Student: The target is nicotinate-nucleotide adenylyltransferase from Flavobacteriaceae.

Target sequence: MVAFVVQLYAQDPIQLPEITVVAKNYKYLNQTDSKDATLPVKLLQQKVANYDVKSQDFYSENYDYYTVSFYIPEGKVFAEYDSEGNIIRTIERYKDIALPKEITSAILKRFPKWTITKDIYLIRYNEKDGSKMKYKIALENGMERLKVKLDGAGNFL

Starting nanobody, numbered sequentially like the target: EVQLVESGGGLVQPGGSLRLSCAASGVTFSDYIMGWFRQAPGKGREFVATHLKIFGEGRTNYADSVKGRFTISRDNAGNSVYLQMNSLRAEDTAVYYCLFSVPVDADLGPPNNYWGQGTQVTVSS

Backbone model:
Amino acid sequence: MVAFVVQLYAQDPIQLPEITVVAKNYKYLNQTDSKDATLPVKLLQQKVANYDVKSQDFYSENYDYYTVSFYIPEGKVFAEYDSEGNIIRTIERYKDIALPKEITSAILKRFPKWTITKDIYLIRYNEKDGSKMKYKIALENGMERLKVKLDGAGNFL
Amino acid sequence: EVQLVESGGGLVQPGGSLRLSCAASGVTFSDYIMGWFRQAPGKGREFVATHLKIFGEGRTNYADSVKGRFTISRDNAGNSVYLQMNSLRAEDTAVYYCLFSVPVDADLGPPNNYWGQGTQVTVSS
Repeated sequence: MVAFVVQLYAQDPIQLPEITVVAKNYKYLNQTDSKDATLPVKLLQQKVANYDVKSQDFYSENYDYYTVSFYIPEGKVFAEYDSEGNIIRTIERYKDIALPKEITSAILKRFPKWTITKDIYLIRYNEKDGSKMKYKIALENGMERLKVKLDGAGNFL
Repeated sequence: EVQLVESGGGLVQPGGSLRLSCAASGVTFSDYIMGWFRQAPGKGREFVATHLKIFGEGRTNYADSVKGRFTISRDNAGNSVYLQMNSLRAEDTAVYYCLFSVPVDADLGPPNNYWGQGTQVTVSS
């Protein structure tokens, strides 16, 4: 096992310019970035995309992949990296963030007398299939309570 | 403190099957990794399979040497993982160790790992 890892390392092509480093995980950023995402979410996603697993003290050529967690007050990201530092998949969960206009409009149209009290934003990314987004929304109207789910496009689920 | 209880090892003929179990107690984390490593005599500990639980959902990973033959699964209600080992071969003979860990924290570094006592699997004709 160790010999195969060493052999792969020795055969790697020469390193490309700085643009190549950004491009390595640019697919993740393209797939998960939302135009309406708050700044803390965008900054966390950039930190995930730029994380250099190969530079870490725990890095070993013997491991095929690494699962790393990232935290902010608004939420958490779990990212799986291969031994070359490519993001294989991520799972992200944020609470009580600003919702996109498409989401708030869809909720207001269907539930005009209800108030949004909590939200959970979920993003799953896989390098093969891209991203899927989901919102879990808590609504209140007086003493009544309702929970709804929407996809990233604002369709109710 | 996390404690691991392993079971299911034993002696089996080539081509046979075994199911290993690992129950974790004292788990205070909602997101964690459980899995199996093995150690044959005179060799280092080798990755076999992991089950990563994140936000109530699971992801599995396997060593190439066991893909298609071994299946890791999780108890939906508990903190237990299972390793179904099919089409066993002599080279699968080893002590199998259960692992409990959590994902590496990008800022704080790797967590402590918890290991079971090991359970012997012997594949012999």

Tutor: All structures and effects on binding here are a prediction model's presumably reasonable guesses, not measurements.

Student: The first mutant changes the binder's aspartate 31 to alanine, leucine 52 to methionine, proline 103 to arginine and aspartate 107 to valine. What happens?

Tutor: Asp31 and Asp107 form salt bridges with target Lys76 and Lys47, respectively. Pro103 rests on target Thr67 and Phe78, and Leu52 grazes Thr67. The mutant is predicted to destabilize the complex. No reliable pose emerges, perhaps because the salt bridges go, and the starting design remains the incumbent.

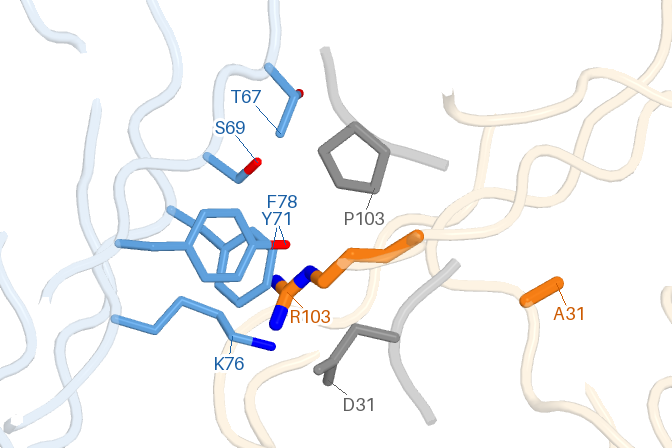
Proline 103 to arginine and aspartate 31 to alanine are overlaid on the incumbent's pose near target Thr67, Lys76 and Phe78, with old side chains gray, new ones orange and target residues blue. Each close-up shows one of several predicted models, with close polar atoms joined by dashes; only those that persist from model to model count as bonds in the text.

Student: What about leucine 52 to isoleucine, isoleucine 54 to phenylalanine, alanine 106 to leucine and proline 110 to glutamate?

Tutor: On the target, Leu52 brushes Thr67, Ile54 meets Phe78 and Ile91, Ala106 meets Tyr51 and Phe70, and Pro110 meets Phe58. The modelled interface deteriorates, leaving the binder's placement uncertain. Extra bulk or charge may suit these aromatic patches poorly.

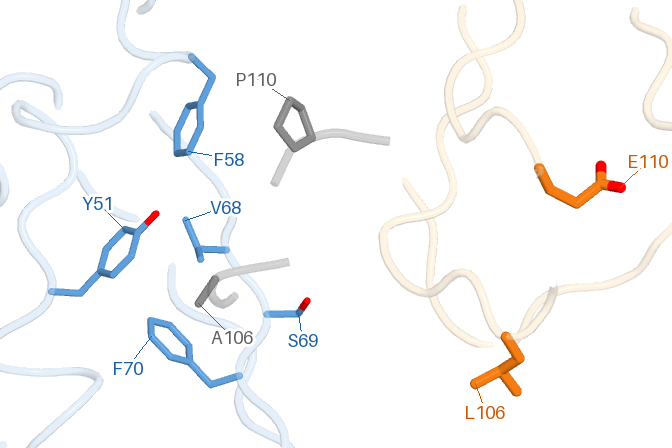
Alanine 106 to leucine and proline 110 to glutamate are overlaid on the incumbent's pose near target Tyr51, Phe58 and Phe70.

Student: Suppose aspartate 31, glutamate 57, proline 103 and aspartate 107 all go to tyrosine?

Tutor: The acids pair with target Lys76, Arg124 and Lys47, while Pro103 contacts target Thr67 and Phe78. This is computed to be unfavorable, with no dependable pose. Neutral rings probably replace the charge pairs poorly.

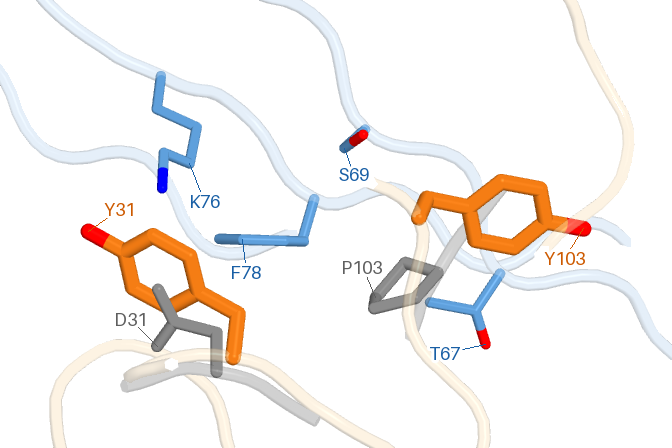
Proline 103 to tyrosine and aspartate 31 to tyrosine are overlaid on the incumbent's pose near target Thr67, Lys76 and Phe78.

Student: And leucine 52 to aspartate alone?

Tutor: Leu52, in CDR2, only skims target Thr67. The modelled interface is about as good as before, so the incumbent stays. The pose shifts, and Asp52 forms a salt bridge with target Arg89 but sits near target Glu80. Attraction and repulsion may cancel.

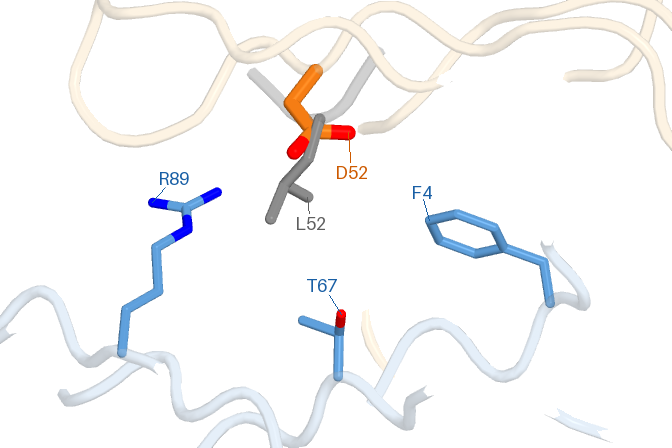
Leucine 52 to aspartate is shown near target Thr67 and Arg89.

Student: How about aspartate 31 to arginine, leucine 52 to isoleucine, phenylalanine 55 to leucine and arginine 59 to glutamine?

Tutor: Asp31 and Arg59 pair with target Lys76 and Glu80, Leu52 grazes target Thr67, and Phe55 covers a patch around target Phe78. The set is predicted to destabilize the complex. Without a trustworthy pose the cause is unclear, though Arg31 could repel that lysine.

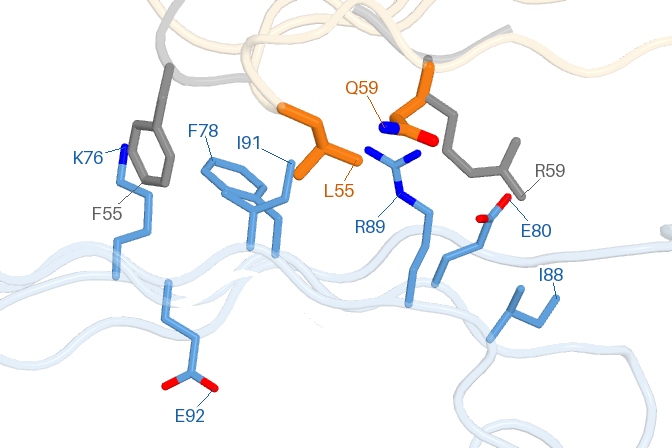
Phenylalanine 55 to leucine and arginine 59 to glutamine are overlaid on the incumbent's pose near target Phe78, Glu80 and Ile91.

Student: What does phenylalanine 55 to tyrosine do by itself?

Tutor: Phe55 lies across the target's strands, against Lys76, Phe78, Ile91, Glu92 and Arg93. The mutation is computed to be unfavorable, and the pose becomes uncertain. Tyrosine adds only a hydroxyl, so the site may lack room or a hydrogen-bond partner for it.

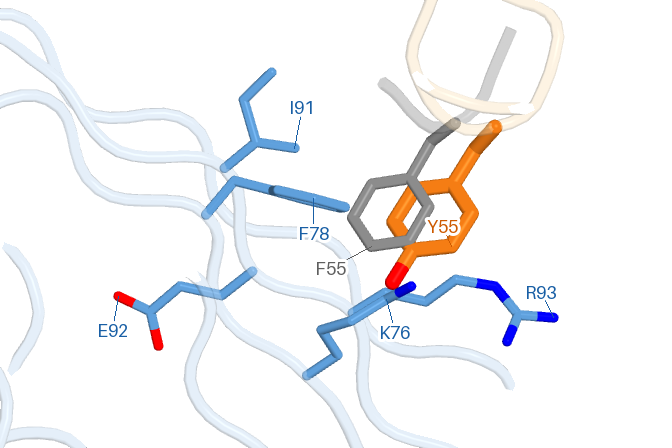
Phenylalanine 55 to tyrosine is shown near target Phe78, Ile91 and Arg93.

Student: And phenylalanine 55 to glutamate, glutamate 57 to aspartate, valine 104 to serine and alanine 106 to serine?

Tutor: On the target, Phe55 covers the Phe78 patch, Glu57 pairs with Arg124, Val104 touches Phe58 and Val68, and Ala106 touches Tyr51 and Phe70. The modelled interface deteriorates. No clear pose remains, plausibly because polar groups replace so much hydrophobic packing.

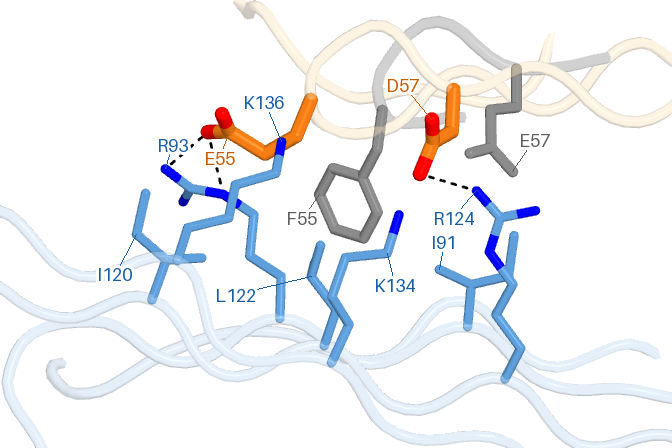
Phenylalanine 55 to glutamate and glutamate 57 to aspartate are shown with target Ile91, Arg93 and Arg124.

Student: What about just aspartate 107 to asparagine?

Tutor: Asp107, in CDR3, pairs with Lys47 on a target helix. The mutation is predicted to destabilize the complex, and yields no reliable pose. Asparagine is similar in size but neutral, suggesting that the charge matters.

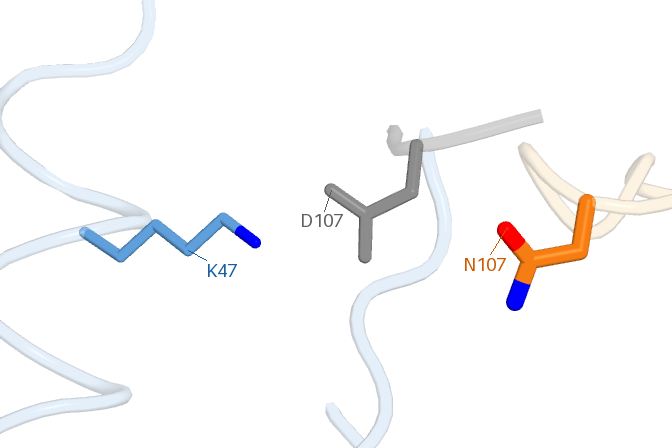
Aspartate 107 to asparagine is overlaid on the incumbent's pose beside target Lys47.

Student: How do leucine 52 to isoleucine, isoleucine 54 to valine, glutamate 57 to aspartate and aspartate 107 to valine fare?

Tutor: Leu52 skims target Thr67, Ile54 touches target Phe78 and Ile91, and the acids pair with target Arg124 and Lys47. The combination is computed to be unfavorable, with placement unresolved. Losing the charge at 107 could suffice, judging from the asparagine mutant.

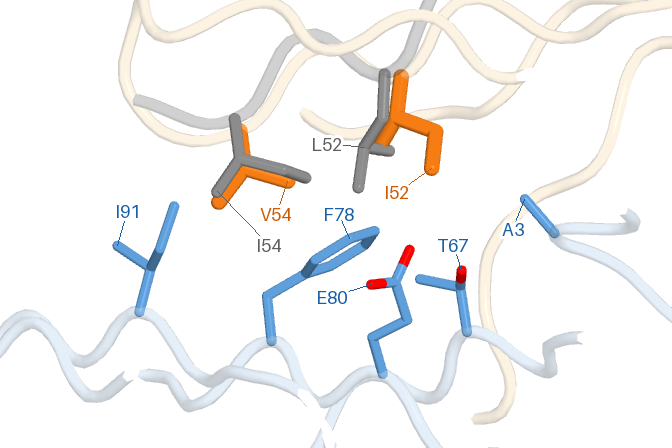
Leucine 52 to isoleucine and isoleucine 54 to valine are shown with target Thr67, Phe78 and Ile91.

Student: And proline 103 to tyrosine alone?

Tutor: Pro103 sits against target Thr67 and Phe78. The modelled interface deteriorates, giving no convincing pose. Tyrosine may be too large, or proline's rigidity may shape CDR3 for pairing with the target's strand.

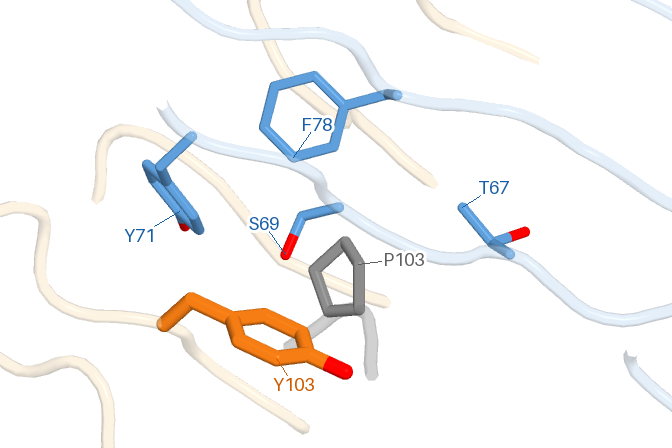
Proline 103 to tyrosine is overlaid on the incumbent's pose near target Thr67 and Phe78.

Student: What about isoleucine 54 to valine, phenylalanine 55 to tryptophan, proline 103 to valine and aspartate 105 to serine?

Tutor: Ile54, Phe55 and Pro103 gather around target Phe78, while Asp105 touches target Tyr71. This mutant is predicted to destabilize the complex. Its pose is uncertain, but disturbed packing around Phe78 is a plausible cause.

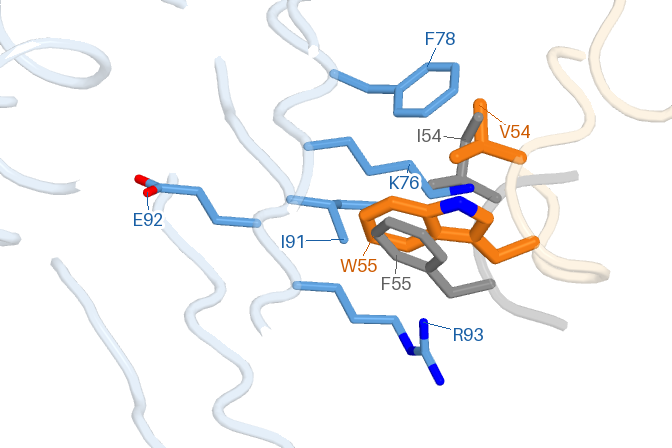
Phenylalanine 55 to tryptophan and isoleucine 54 to valine are shown with target Phe78, Ile91 and Arg93.

Student: And aspartate 31 to glutamate, phenylalanine 55 to alanine, arginine 59 to asparagine and valine 104 to alanine?

Tutor: Asp31 and Arg59 pair with target Lys76 and Glu80, Phe55 covers the target's Phe78 patch, and Val104 meets target Phe58 and Val68. The result is computed to be unfavorable, without a dependable pose. The alanines probably leave hydrophobic surface uncovered.

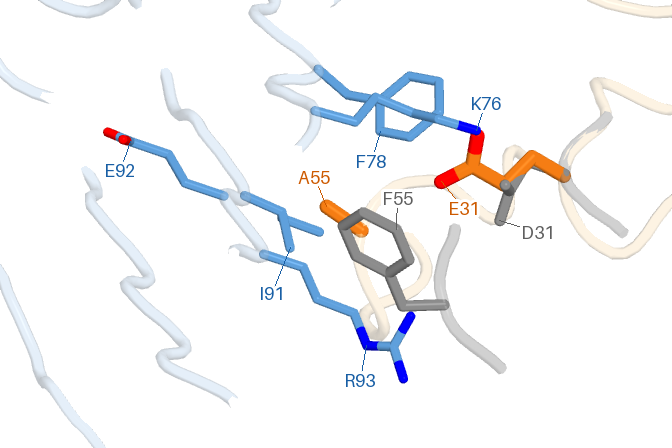
Phenylalanine 55 to alanine and aspartate 31 to glutamate are overlaid on the incumbent's pose near target Lys76, Phe78 and Ile91.

Student: What does valine 104 to isoleucine do?

Tutor: Val104 touches target Phe58 and Val68, while its backbone hydrogen-bonds to target Thr67 and Ser69. The mutation is predicted to stabilize the complex, and this mutant becomes the incumbent. Ile104 keeps those contacts, and its extra carbon may fill the site better. The pose also shifts, with binder Asn61 leaving target Tyr65 and hydrogen-bonding to target Arg89.

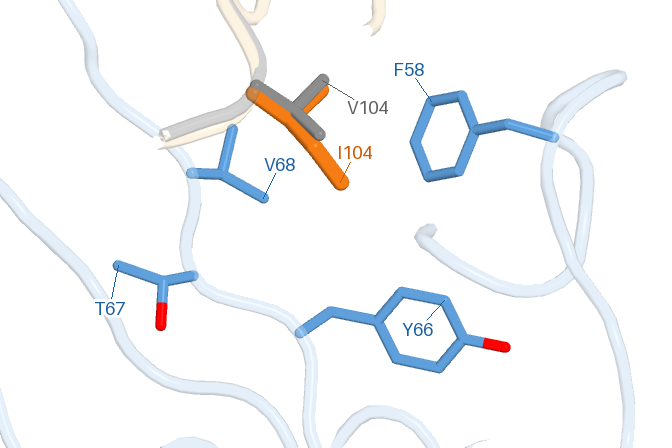
Valine 104 to isoleucine is shown near target Phe58 and Val68.

Student: How about leucine 52 to valine, isoleucine 54 to valine, glutamate 57 to glutamine and aspartate 105 to histidine?

Tutor: In this incumbent, Leu52 rests on target Thr67, Ile54 meets target Phe78 and Ile91, Glu57 pairs with target Arg124, and Asp105 grazes target Ser69 and Tyr71. The modelled interface improves greatly, so these mutations join Ile104 in the incumbent.

His105 now lies against Tyr71, Gln57 hydrogen-bonds to Arg124, Val54 keeps Phe78, and Val52 only brushes Thr67 and target Glu80. In the binder's framework, Phe47 gains contact with target Asp64 and Tyr65, and Asn61 regains Tyr65. Smaller CDR2 side chains may let the framework settle closer, and histidine's ring may suit Tyr71, but no single mutation can take the credit.

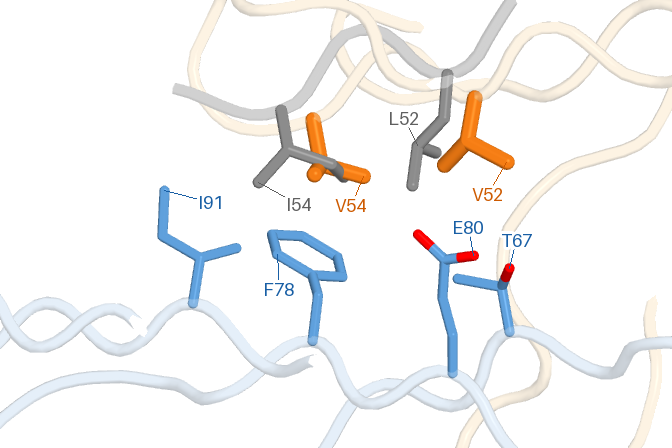
Isoleucine 54 to valine and leucine 52 to valine are shown near target Thr67, Phe78 and Glu80.

Student: And valine 52 to alanine, valine 54 to isoleucine, phenylalanine 55 to glycine and isoleucine 104 to leucine?

Tutor: On the target, Val52 skims Thr67 and Glu80, Val54 and Phe55 share the Phe78 patch, and Ile104 meets Phe58 and Val68. This is computed to be strongly unfavorable, so the incumbent stays. Ile54 and Leu104 keep their predecessors' contacts, but Ala52 has no steady partner and Gly55 merely grazes target Ile91. Binder Phe47 loses its packing, and binder Asn61 its hydrogen bond to target Glu80. Removing the Phe55 ring is the likeliest cause, though it is not isolated.

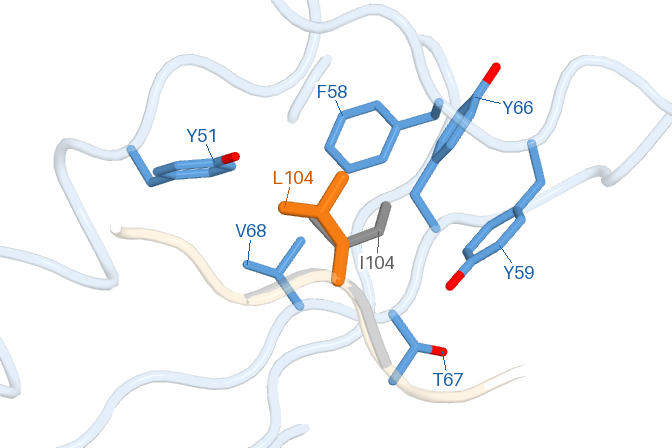
Isoleucine 104 to leucine is shown near target Phe58 and Val68.

Student: What about valine 52 to threonine, proline 103 to leucine, isoleucine 104 to leucine and asparagine 113 to isoleucine?

Tutor: Val52 brushes target Thr67 and Glu80, and Asn113 brushes target Tyr63. Pro103 rests on target Thr67 and Phe78, and Ile104 on target Phe58 and Val68. The mutant is predicted to destabilize the complex severely and is not kept. No reliable pose explains why, though losing proline fits the earlier results at 103.

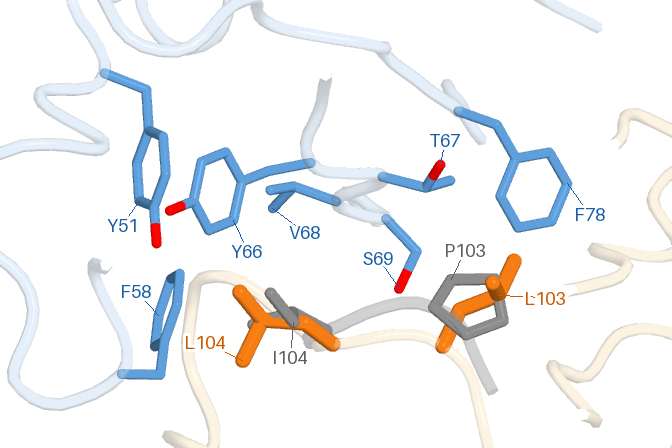
Isoleucine 104 to leucine and proline 103 to leucine are shown with target Phe58, Thr67, Val68 and Phe78.

Student: Which design comes out best overall?

Tutor: The incumbent carrying Val52, Val54, Gln57, Ile104 and His105 is computed to be far more favorable than the start, with a confidently modelled interface.

Its sequence is: EVQLVESGGGLVQPGGSLRLSCAASGVTFSDYIMGWFRQAPGKGREFVATHVKVFGQGRTNYADSVKGRFTISRDNAGNSVYLQMNSLRAEDTAVYYCLFSVPIHADLGPPNNYWGQGTQVTVSS

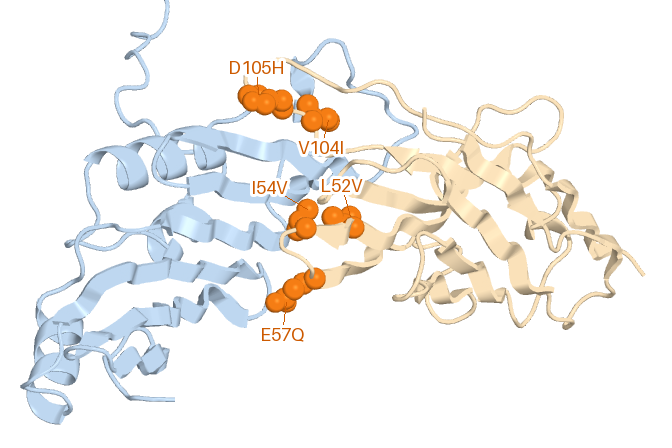
The whole final complex is shown with the target pale blue, the binder pale orange and side chains that differ from the start as orange spheres.

Student: What does this target want from a binder?

Tutor: The predictions favor a CDR3 whose backbone pairs with target Thr67 and Ser69. It carries proline at 103, isoleucine at 104 against target Phe58 and Val68, and a small alanine at 106, although 106 is never varied alone. They also favor phenylalanine at 55 over target Phe78 and Ile91, and a negative charge at 107 facing target Lys47. Binder Asp31 keeps its salt bridge to target Lys76, but its separate worth is untested.

Valines at 52 and 54, glutamine at 57 and histidine at 105 are favored as a group, alongside framework contact with target Asp64 and Tyr65. The predictions argue against replacing Phe55, even with tyrosine, putting larger residues at 103, or neutralizing Asp107.